# Varying a nanobody against the UPF0225 protein ECA2332

The starting design was a 120-residue nanobody (VHH) modelled against ECA2332, a UPF0225 protein from Gammaproteobacteria.

Target sequence: MSESCPCCSGLQYNACCQPYLTHAATAAEPAILMRSRYTAYVKHDVDYLIATWHPDLHPEKWRESLTESCQNSQWLGLTILATSPGKIPDEGYVEFAARYISEIDSQRTEVMRERSRFLRQHNRWYYIDGVHLQTGRNEPCPCGSGKKYKKCCGQ

Starting nanobody: QGQLVESGGGLVQPGGSLRLSCADAGSTSKVFSIGWYRQAPGKERELVARIIKGVIKEYADFVKGRFTISRDNAKSTLYLQMNSLKPEDTAMYYCAKFSDPSDDLDDAYWGQGTRVTVSA

Modelled complex:
């Protein structure tokens, strides 16, 4: 029995993100890349994170800082909220919510919500940038609990 | 981009602690990094600590584990916990956001700053 994939797809790791992290496969869509990058954060796979950021960002310069940040982060799950195409076929967007243990209060869960932009170059998708999104206090919590944000991750 | 408003500065004795806060009014703009910078009299503005892409934390060498950057997303607030303060930490402390990677400080959106004075 293999482990459940950290990306919360419902699949086992070896049938979900592992082929991408081991470079046996290349993500065909932005959402697949997003799931694999999330799993790389959970597994502290800094090489994969650097390899999948767009090269114009020069992500290698962050290797040491990224390694330290991964060691100090505790991720609790990922929810893909939406995907959408860009204005051209080689552009795509993924909106997601990633849960983690609060840096302020270890008894609290927080959520990072972002609409991330991806570009395809040389038949490979890369993460570019994103816009942080806020969740309204009375909106359903993006973690998928079914509770309002103010009574869940927004306490 | 939203407005950045710093608070929490003040006068402390060497060895003391302060926590700086930076309120970010719920910006939906693209953010490459958000962080703390400081400027002592007669010196250039310098990085203290920043969060890149929401996850990567970088600290200047002079911090040496004394300061901790953190963020409370529910309150859209960035913090700098400063411990073991030294007279050399006396400076104006600024919060800043960059939309893109840049070495040019003029590309950032700056707060007004909060003064920290460490003296006997």
């Amino acid at each position: 029995m293999s482990e459940s994939c950290p990306c919360c797809s419902g699949l086992q790791y070896n049938a979900c993100c592992q082929p991408y992290l081991t470079h046996a496969a290349t993500a065909a869509e932005p959402a697949i890349l997003m799931r694999s990058r999330y799993t790389a954060y959970v597994k502290h796979d800094v090489d994969y994170l650097i390899a999948t950021w767009h090269p114009d960002l020069h992500p290698e310069k962050w290797r040491e800082s990224l390694t330290e940040s991964c060691q100090n982060s505790q991720w609790l799950g990922l929810t893909i909220l939406a995907t959408s195409p860009g204005k051209i076929p080689d552009e795509g967007y993924v909106e997601f919510a990633a849960r983690y243990i609060s840096e302020i209060d270890s008894q609290r869960t927080e959520v990072m919500r972002e609409r991330s932009r991806f570009l395809r170059q040389h038949n490979r998708w890369y993460y570019i940038d994103g816009v942080h999104l806020q969740t309204g206090r009375n909106e359903p919590c993006p973690c998928g609990s079914g509770k309002k944000y103010k009574k869940c991750c927004g306490q | 981009q939203g407005q950045l408003v710093e608070s929490g500065g003040g006068l402390v004795q060497p060895g003391g602690s302060l926590r700086l806060s930076c309120a970010d009014a719920g910006s939906t703009s693209k953010v490459f990094s958000i962080g703390w910078y400081r400027q002592a009299p007669g010196k250039e503005r310098e990085l203290v600590a920043r969060i890149i892409k929401g996850v990567i934390k970088e600290y200047a060498d002079f911090v040496k584990g004394r300061f901790t950057i953190s963020r409370d997303n529910a309150k859209s607030t960035l913090y700098l916990q400063m411990n073991s303060l030294k007279p050399e930490d006396t400076a104006m402390y600024y919060c800043a956001k960059f939309s893109d990677p840049s070495d040019d400080l003029d590309d950032a959106y700056w707060g007004q700053g909060t003064r920290v004075t460490v003296s006997a």

Numbering is sequential along each chain and follows no antibody scheme. All structures were predicted, and effects on binding were computed from them rather than measured.

The nanobody's CDR2 lay against a largely aromatic target surface that included Tyr41, Trp53, Tyr127 and the helical residues Trp62, Ser65, Leu66 and Ser69. CDR1 reached target Asp129 and Trp62, while framework residues between Ser70 and Tyr79 met the region around target Glu103. Each step was made on the running best, initially this design, and compared with it.

## CDR2 along the target helix

Step 1, I56T, replaced a binder isoleucine that nestled against target Trp53, Trp62, Ser65 and Leu66. The predicted effect was strongly negative. The variant had no reliable placement on the target, so its contacts could not be read. Threonine is smaller and more polar, and probably suited this hydrophobic patch poorly.

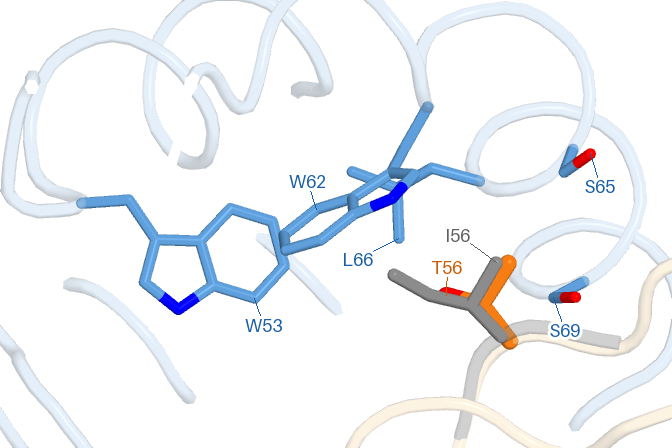
I56T laid onto the earlier design's pose, with the old side chain in gray, the new one in orange and target Trp53, Trp62, Ser65, Leu66 and Ser69 in blue. In every panel, a dashed line is a polar contact in that particular model; the discussion ignores those that don't recur across predictions.

In step 2, E58Y put an aromatic ring in place of the binder glutamate that touched and hydrogen-bonded to target Ser65. It was predicted to weaken binding greatly, and the modelled complex became uncertain. The bulky, rigid ring may have been unable to reproduce that polar contact.

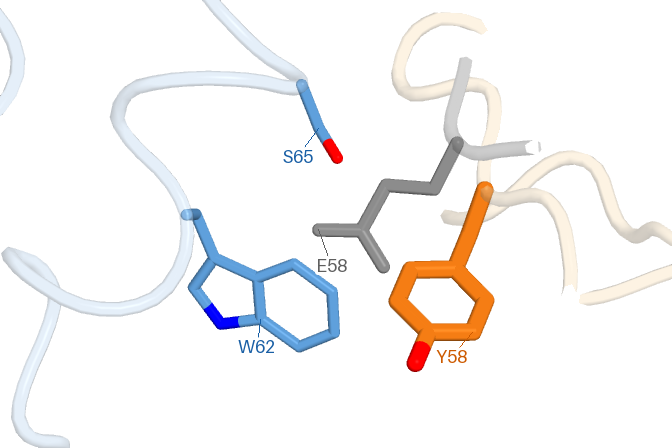
E58Y beside target Trp62 and Ser65.

Step 3, E58D, kept the charge facing target Ser65 but shortened the side chain by one carbon. Here too the predicted effect was strongly negative, with no dependable pose. Charge alone was apparently insufficient, and glutamate's reach and flexibility may explain both results.

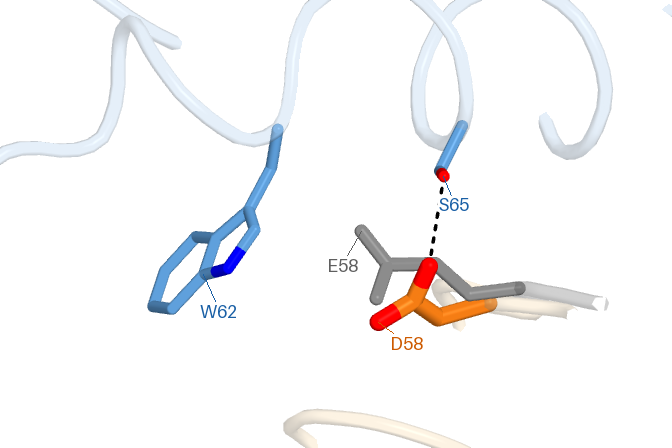
E58D with target Trp62 and Ser65.

Binder Lys57 formed a salt bridge with target Glu103 and hydrogen-bonded through its backbone to target Ser69. Its replacement in step 4, K57N, was predicted to weaken binding sharply. No convincing arrangement emerged, plausibly because a short, neutral amide could not maintain the salt bridge.

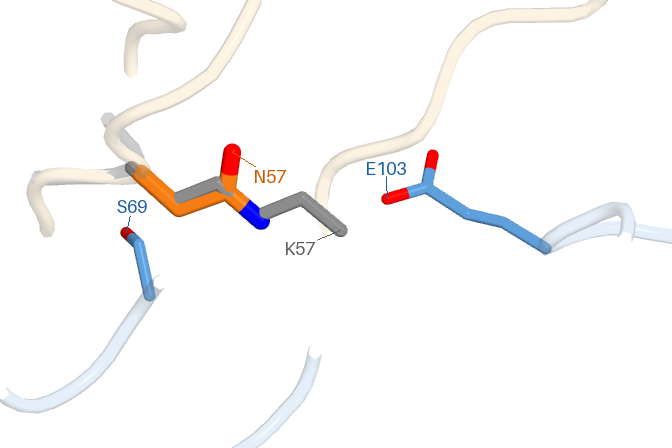
K57N overlaid on the earlier design's pose, with target Ser69 and Glu103.

Step 5, K57T, offered target Glu103 a small hydroxyl-bearing residue instead of the same lysine. The predicted effect was again strongly negative, and the nanobody's position was unresolved. Both replacements removed length and positive charge, suggesting that lysine supplied more than a backbone bond. The starting design remained the running best.

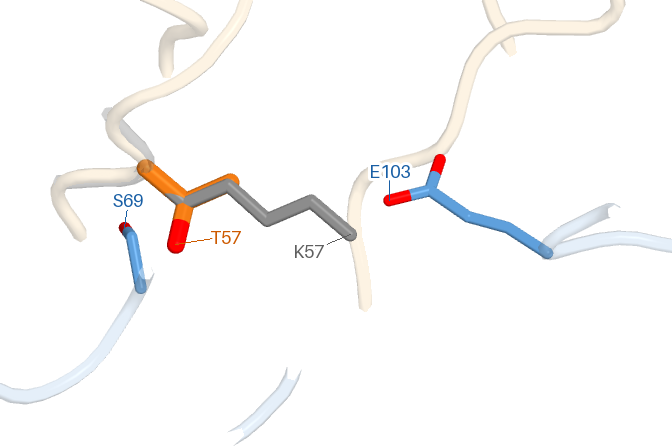
K57T superimposed on the earlier design's pose, near target Ser69 and Glu103.

## CDR2 at the aromatic surface

Step 6 combined K53R+V55I. Binder Lys53 had rested against target Trp53, Trp62 and Tyr127 and hydrogen-bonded to the backbone of Ile128. Binder Val55 had touched target Tyr41, with its backbone bonded to Ser69. Together, the replacements were predicted to strengthen binding, and both entered the running best.

Arg53 lay against target Trp53 and Asp129, formed a salt bridge with Glu114, and hydrogen-bonded to Tyr127 and the Gly130 backbone. Ile55 kept valine's contacts and also reached target Trp75 and Met112. Fuller hydrophobic packing, the new polar bonds or both may have outweighed a new close approach between like charges, binder Asp100 and target Asp129. Neither replacement could be credited alone.

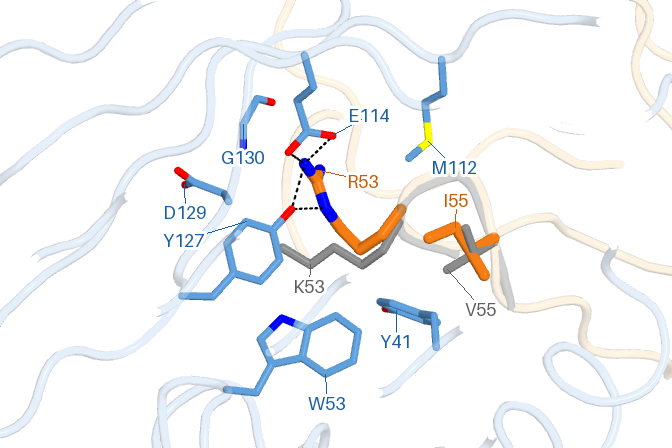
K53R+V55I among target Tyr41, Trp53, Met112, Glu114, Tyr127, Asp129 and Gly130.

## CDR1 and its neighbours

In step 7, K30R changed the binder lysine that leaned on target Asp129 and formed a salt bridge with it. The predicted effect was negative. Arginine made the same interactions, so the contacts did not explain the loss.

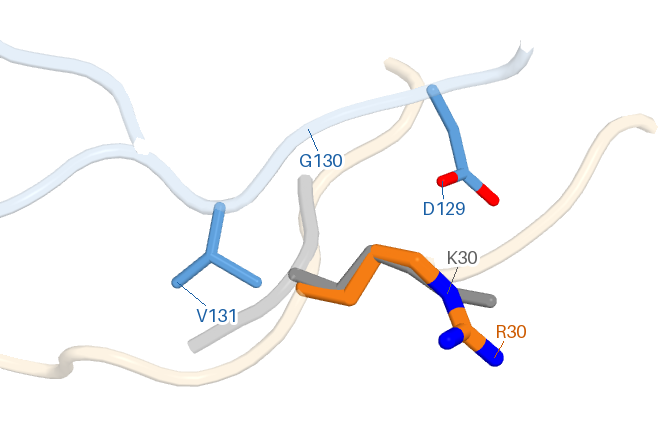
K30R next to target Asp129, Gly130 and Val131.

Step 8, F32P, replaced the binder ring that lay against target Trp62. This was predicted to weaken binding. Proline found no consistent partner, binder Arg53 lost its hydrogen bonds to target Tyr127 and Gly130, and binder Asn73 lost its bond to the target's Val111 backbone. Besides removing aromatic packing, proline's constrained backbone may have shifted how the nanobody sat.

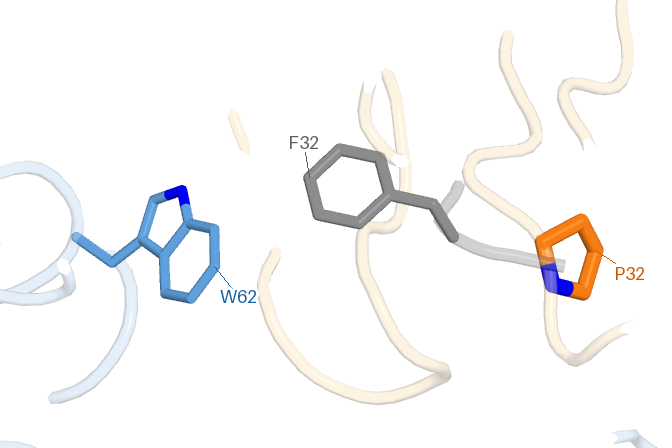
F32P and target Trp62.

Binder Ser29 only grazed target Val131 and His132, and step 9, S29A, removed its hydroxyl. The predicted effect was essentially neutral, and the running best kept serine. Alanine still brushed target Val131, suggesting that the hydroxyl had contributed little.

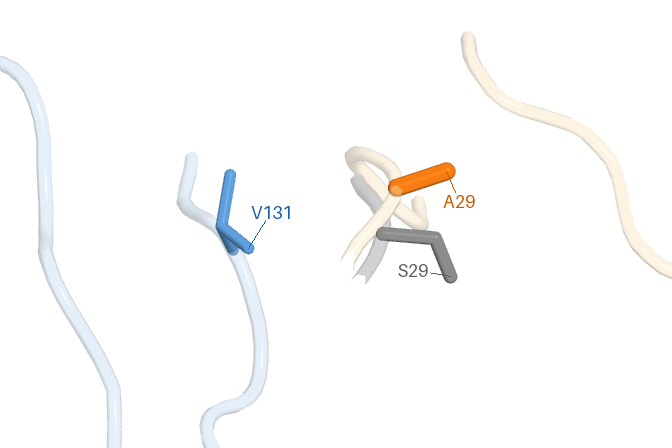
S29A near target Val131.

Step 10, T28D, altered a binder threonine in faint contact with target Val131, His132 and Leu133. The predicted effect was positive, and the replacement was carried forward. Asp28 packed against target Leu133 and hydrogen-bonded to the backbone of Gln134. A carboxylate is a good acceptor for a backbone amide, which may have helped anchor CDR1 to this target loop.

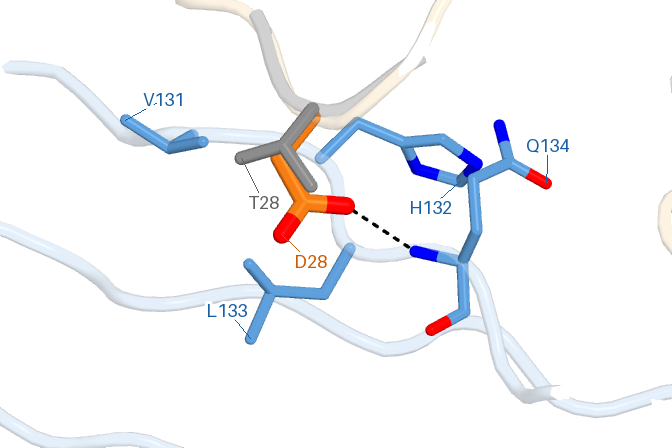
T28D alongside target Val131, His132, Leu133 and Gln134.

## The packing residues of CDR2 and the CDR1 edge

Step 11 was D28G+I55W. Binder Asp28 had held target Leu133 and Gln134, while Ile55 had sat among target Tyr41, Trp75 and Met112. The pair was predicted to weaken binding greatly. Gly28 only skimmed target Gln134, and Trp55 kept isoleucine's packing partners but lacked the backbone bond to target Ser69.

Binder Ser29 also lost a backbone hydrogen bond to target His132, and binder Lys30 moved its packing from target Asp129 to Val131. A loosened CDR1, crowding by tryptophan or both could have been responsible.

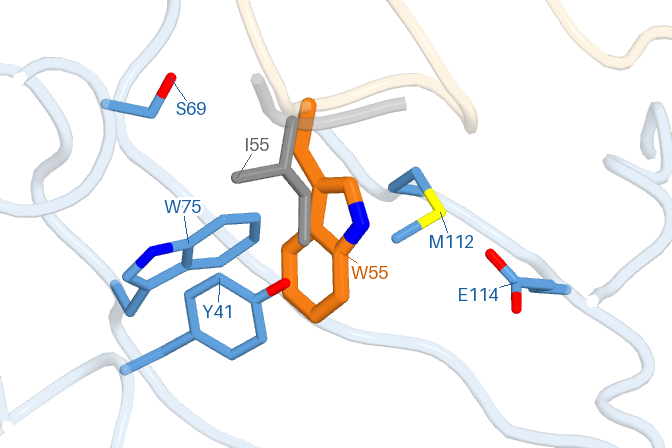
I55W amid target Tyr41, Ser69, Trp75, Met112 and Glu114.

Step 12, S29I+I55N, changed the binder serine that paired backbone to backbone with target His132, along with the isoleucine facing target Tyr41, Trp75 and Met112. The predicted effect was strongly negative, and no trustworthy complex resulted. A polar amide in a hydrophobic site was a plausible cause, although added bulk at binder position 29 could also have mattered.

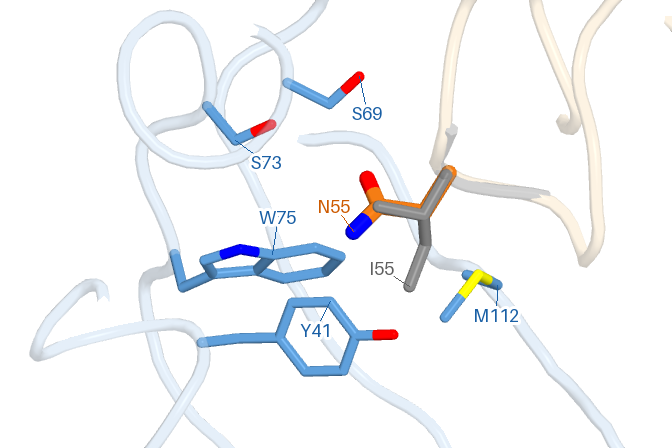
I55N laid onto the earlier design's pose, with target Tyr41, Ser69, Ser73, Trp75 and Met112.

In step 13, I55R alone replaced that isoleucine beside target Tyr41, Trp75 and Met112. Binding was predicted to weaken severely, and the nanobody could not be placed with any certainty. Fitting a long, charged side chain among aromatic rings and a methionine was probably costly.

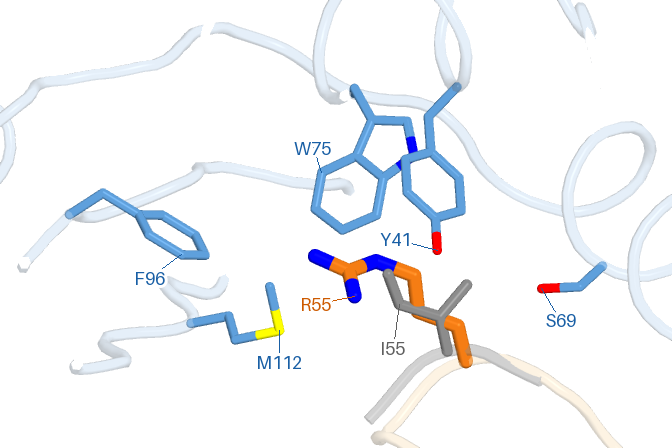
I55R with target Tyr41, Ser69, Trp75, Phe96 and Met112.

Step 14, I56L, moved the branch point of the binder side chain touching target Trp53, Trp62, Ser65 and Leu66. The predicted effect was strongly negative. Leucine kept these partners except Ser65, but CDR1 rearranged: Asp28 released target Leu133 and Gln134, and Ser29 lost its bond to target His132.

New contacts from binder Asp24, Lys30 and Val31 apparently did not compensate. Taken with I56T, this suggested that the site favored isoleucine's shape as well as its hydrophobicity, though the local contacts hardly explained so large a loss.

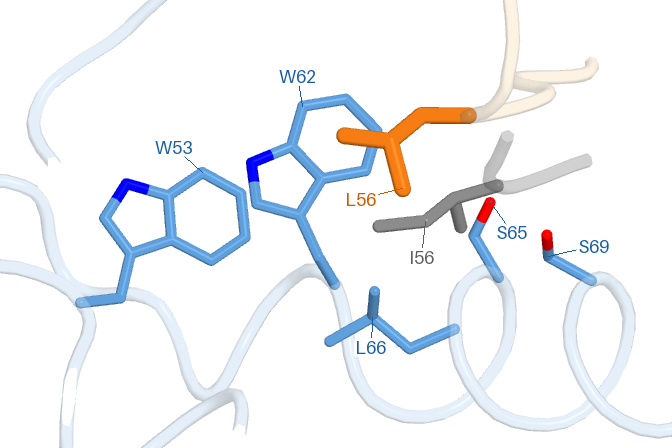
I56L against target Trp53, Trp62, Ser65, Leu66 and Ser69.

Step 15 was R53Y. In the running best, binder Arg53 touched target Trp53 and Asp129, with a salt bridge to Glu114 and a hydrogen bond to Tyr127. The replacement was predicted to strengthen binding and was kept.

Tyr53 settled against target Trp53, Trp62 and Tyr127 and hydrogen-bonded to the Ile128 backbone, as the original lysine had. A hydroxyl-tipped ring likely matched these aromatic surroundings well enough to outweigh the lost salt bridge.

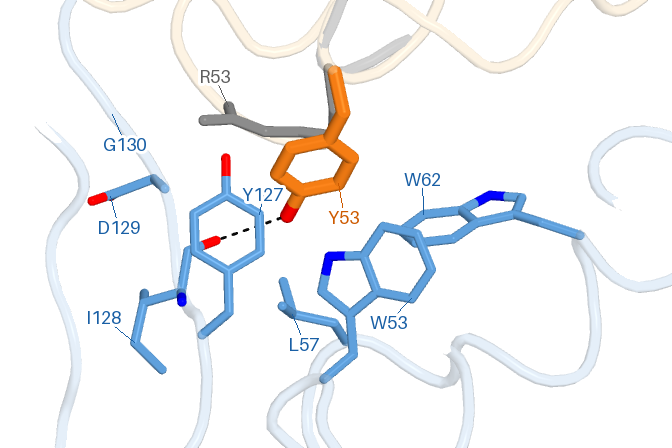
R53Y among target Trp53, Leu57, Trp62, Tyr127, Ile128, Asp129 and Gly130.

Step 16, I55G, removed the binder side chain that met target Tyr41, Trp75 and Met112. Its predicted effect was negative, so isoleucine stayed. Gly55 made no lasting contact, and binder Asp28 and Ser29 lost their holds on the target, while Lys30, Val31 and Phe32 gained contacts with target Val131, His132 and Asp129, respectively. Leaving the hydrophobic site empty seemed costly, though less so than offering it arginine.

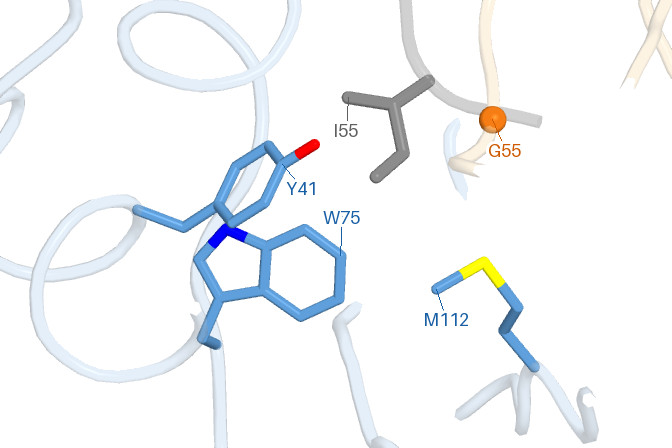
I55G facing target Tyr41, Trp75 and Met112.

## The whole interface

The best design overall carried T28D+K53Y+V55I relative to the start. Its interface was modelled with confidence, and the combined replacements were predicted to strengthen binding greatly.

Final nanobody: QGQLVESGGGLVQPGGSLRLSCADAGSDSKVFSIGWYRQAPGKERELVARIIYGIIKEYADFVKGRFTISRDNAKSTLYLQMNSLKPEDTAMYYCAKFSDPSDDLDDAYWGQGTRVTVSA

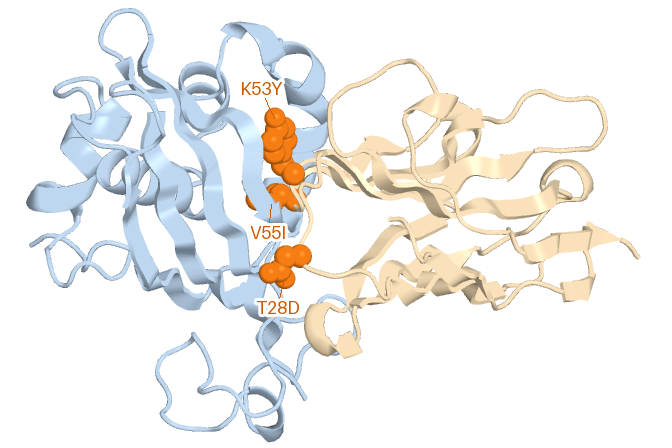
The whole final complex, with the target in pale blue, the binder in pale orange and the side chains that differ from the start as orange spheres.

The predictions favored a binder whose CDR2 fitted closely to the target's aromatic surface. That meant tyrosine at binder position 53 against target Trp53, Trp62 and Tyr127, isoleucine at 55 against target Tyr41, Trp75 and Met112, and isoleucine at 56 against target Trp53, Trp62 and Leu66. Beside these, they favored binder Lys57 for target Glu103. Binder Glu58 was also preferred to both alternatives, although it was not among the final design's clear contacts.

In CDR1, the predictions favored Asp28 for the target's Gln134 backbone, Lys30 for target Asp129 and Phe32 for target Trp62. Binder position 29 bonded through its backbone in the final design and had tolerated alanine earlier. The framework contacts around target Tyr100, Glu103, Ile104 and Arg108 persisted, but those binder residues were never varied.

The predictions argued against arginine or glycine at binder position 55, short neutral residues at 57 and proline at 32. They also called for care with similar-looking side chains, since leucine at 56, aspartate at 58 and arginine at 30 were all predicted to weaken binding.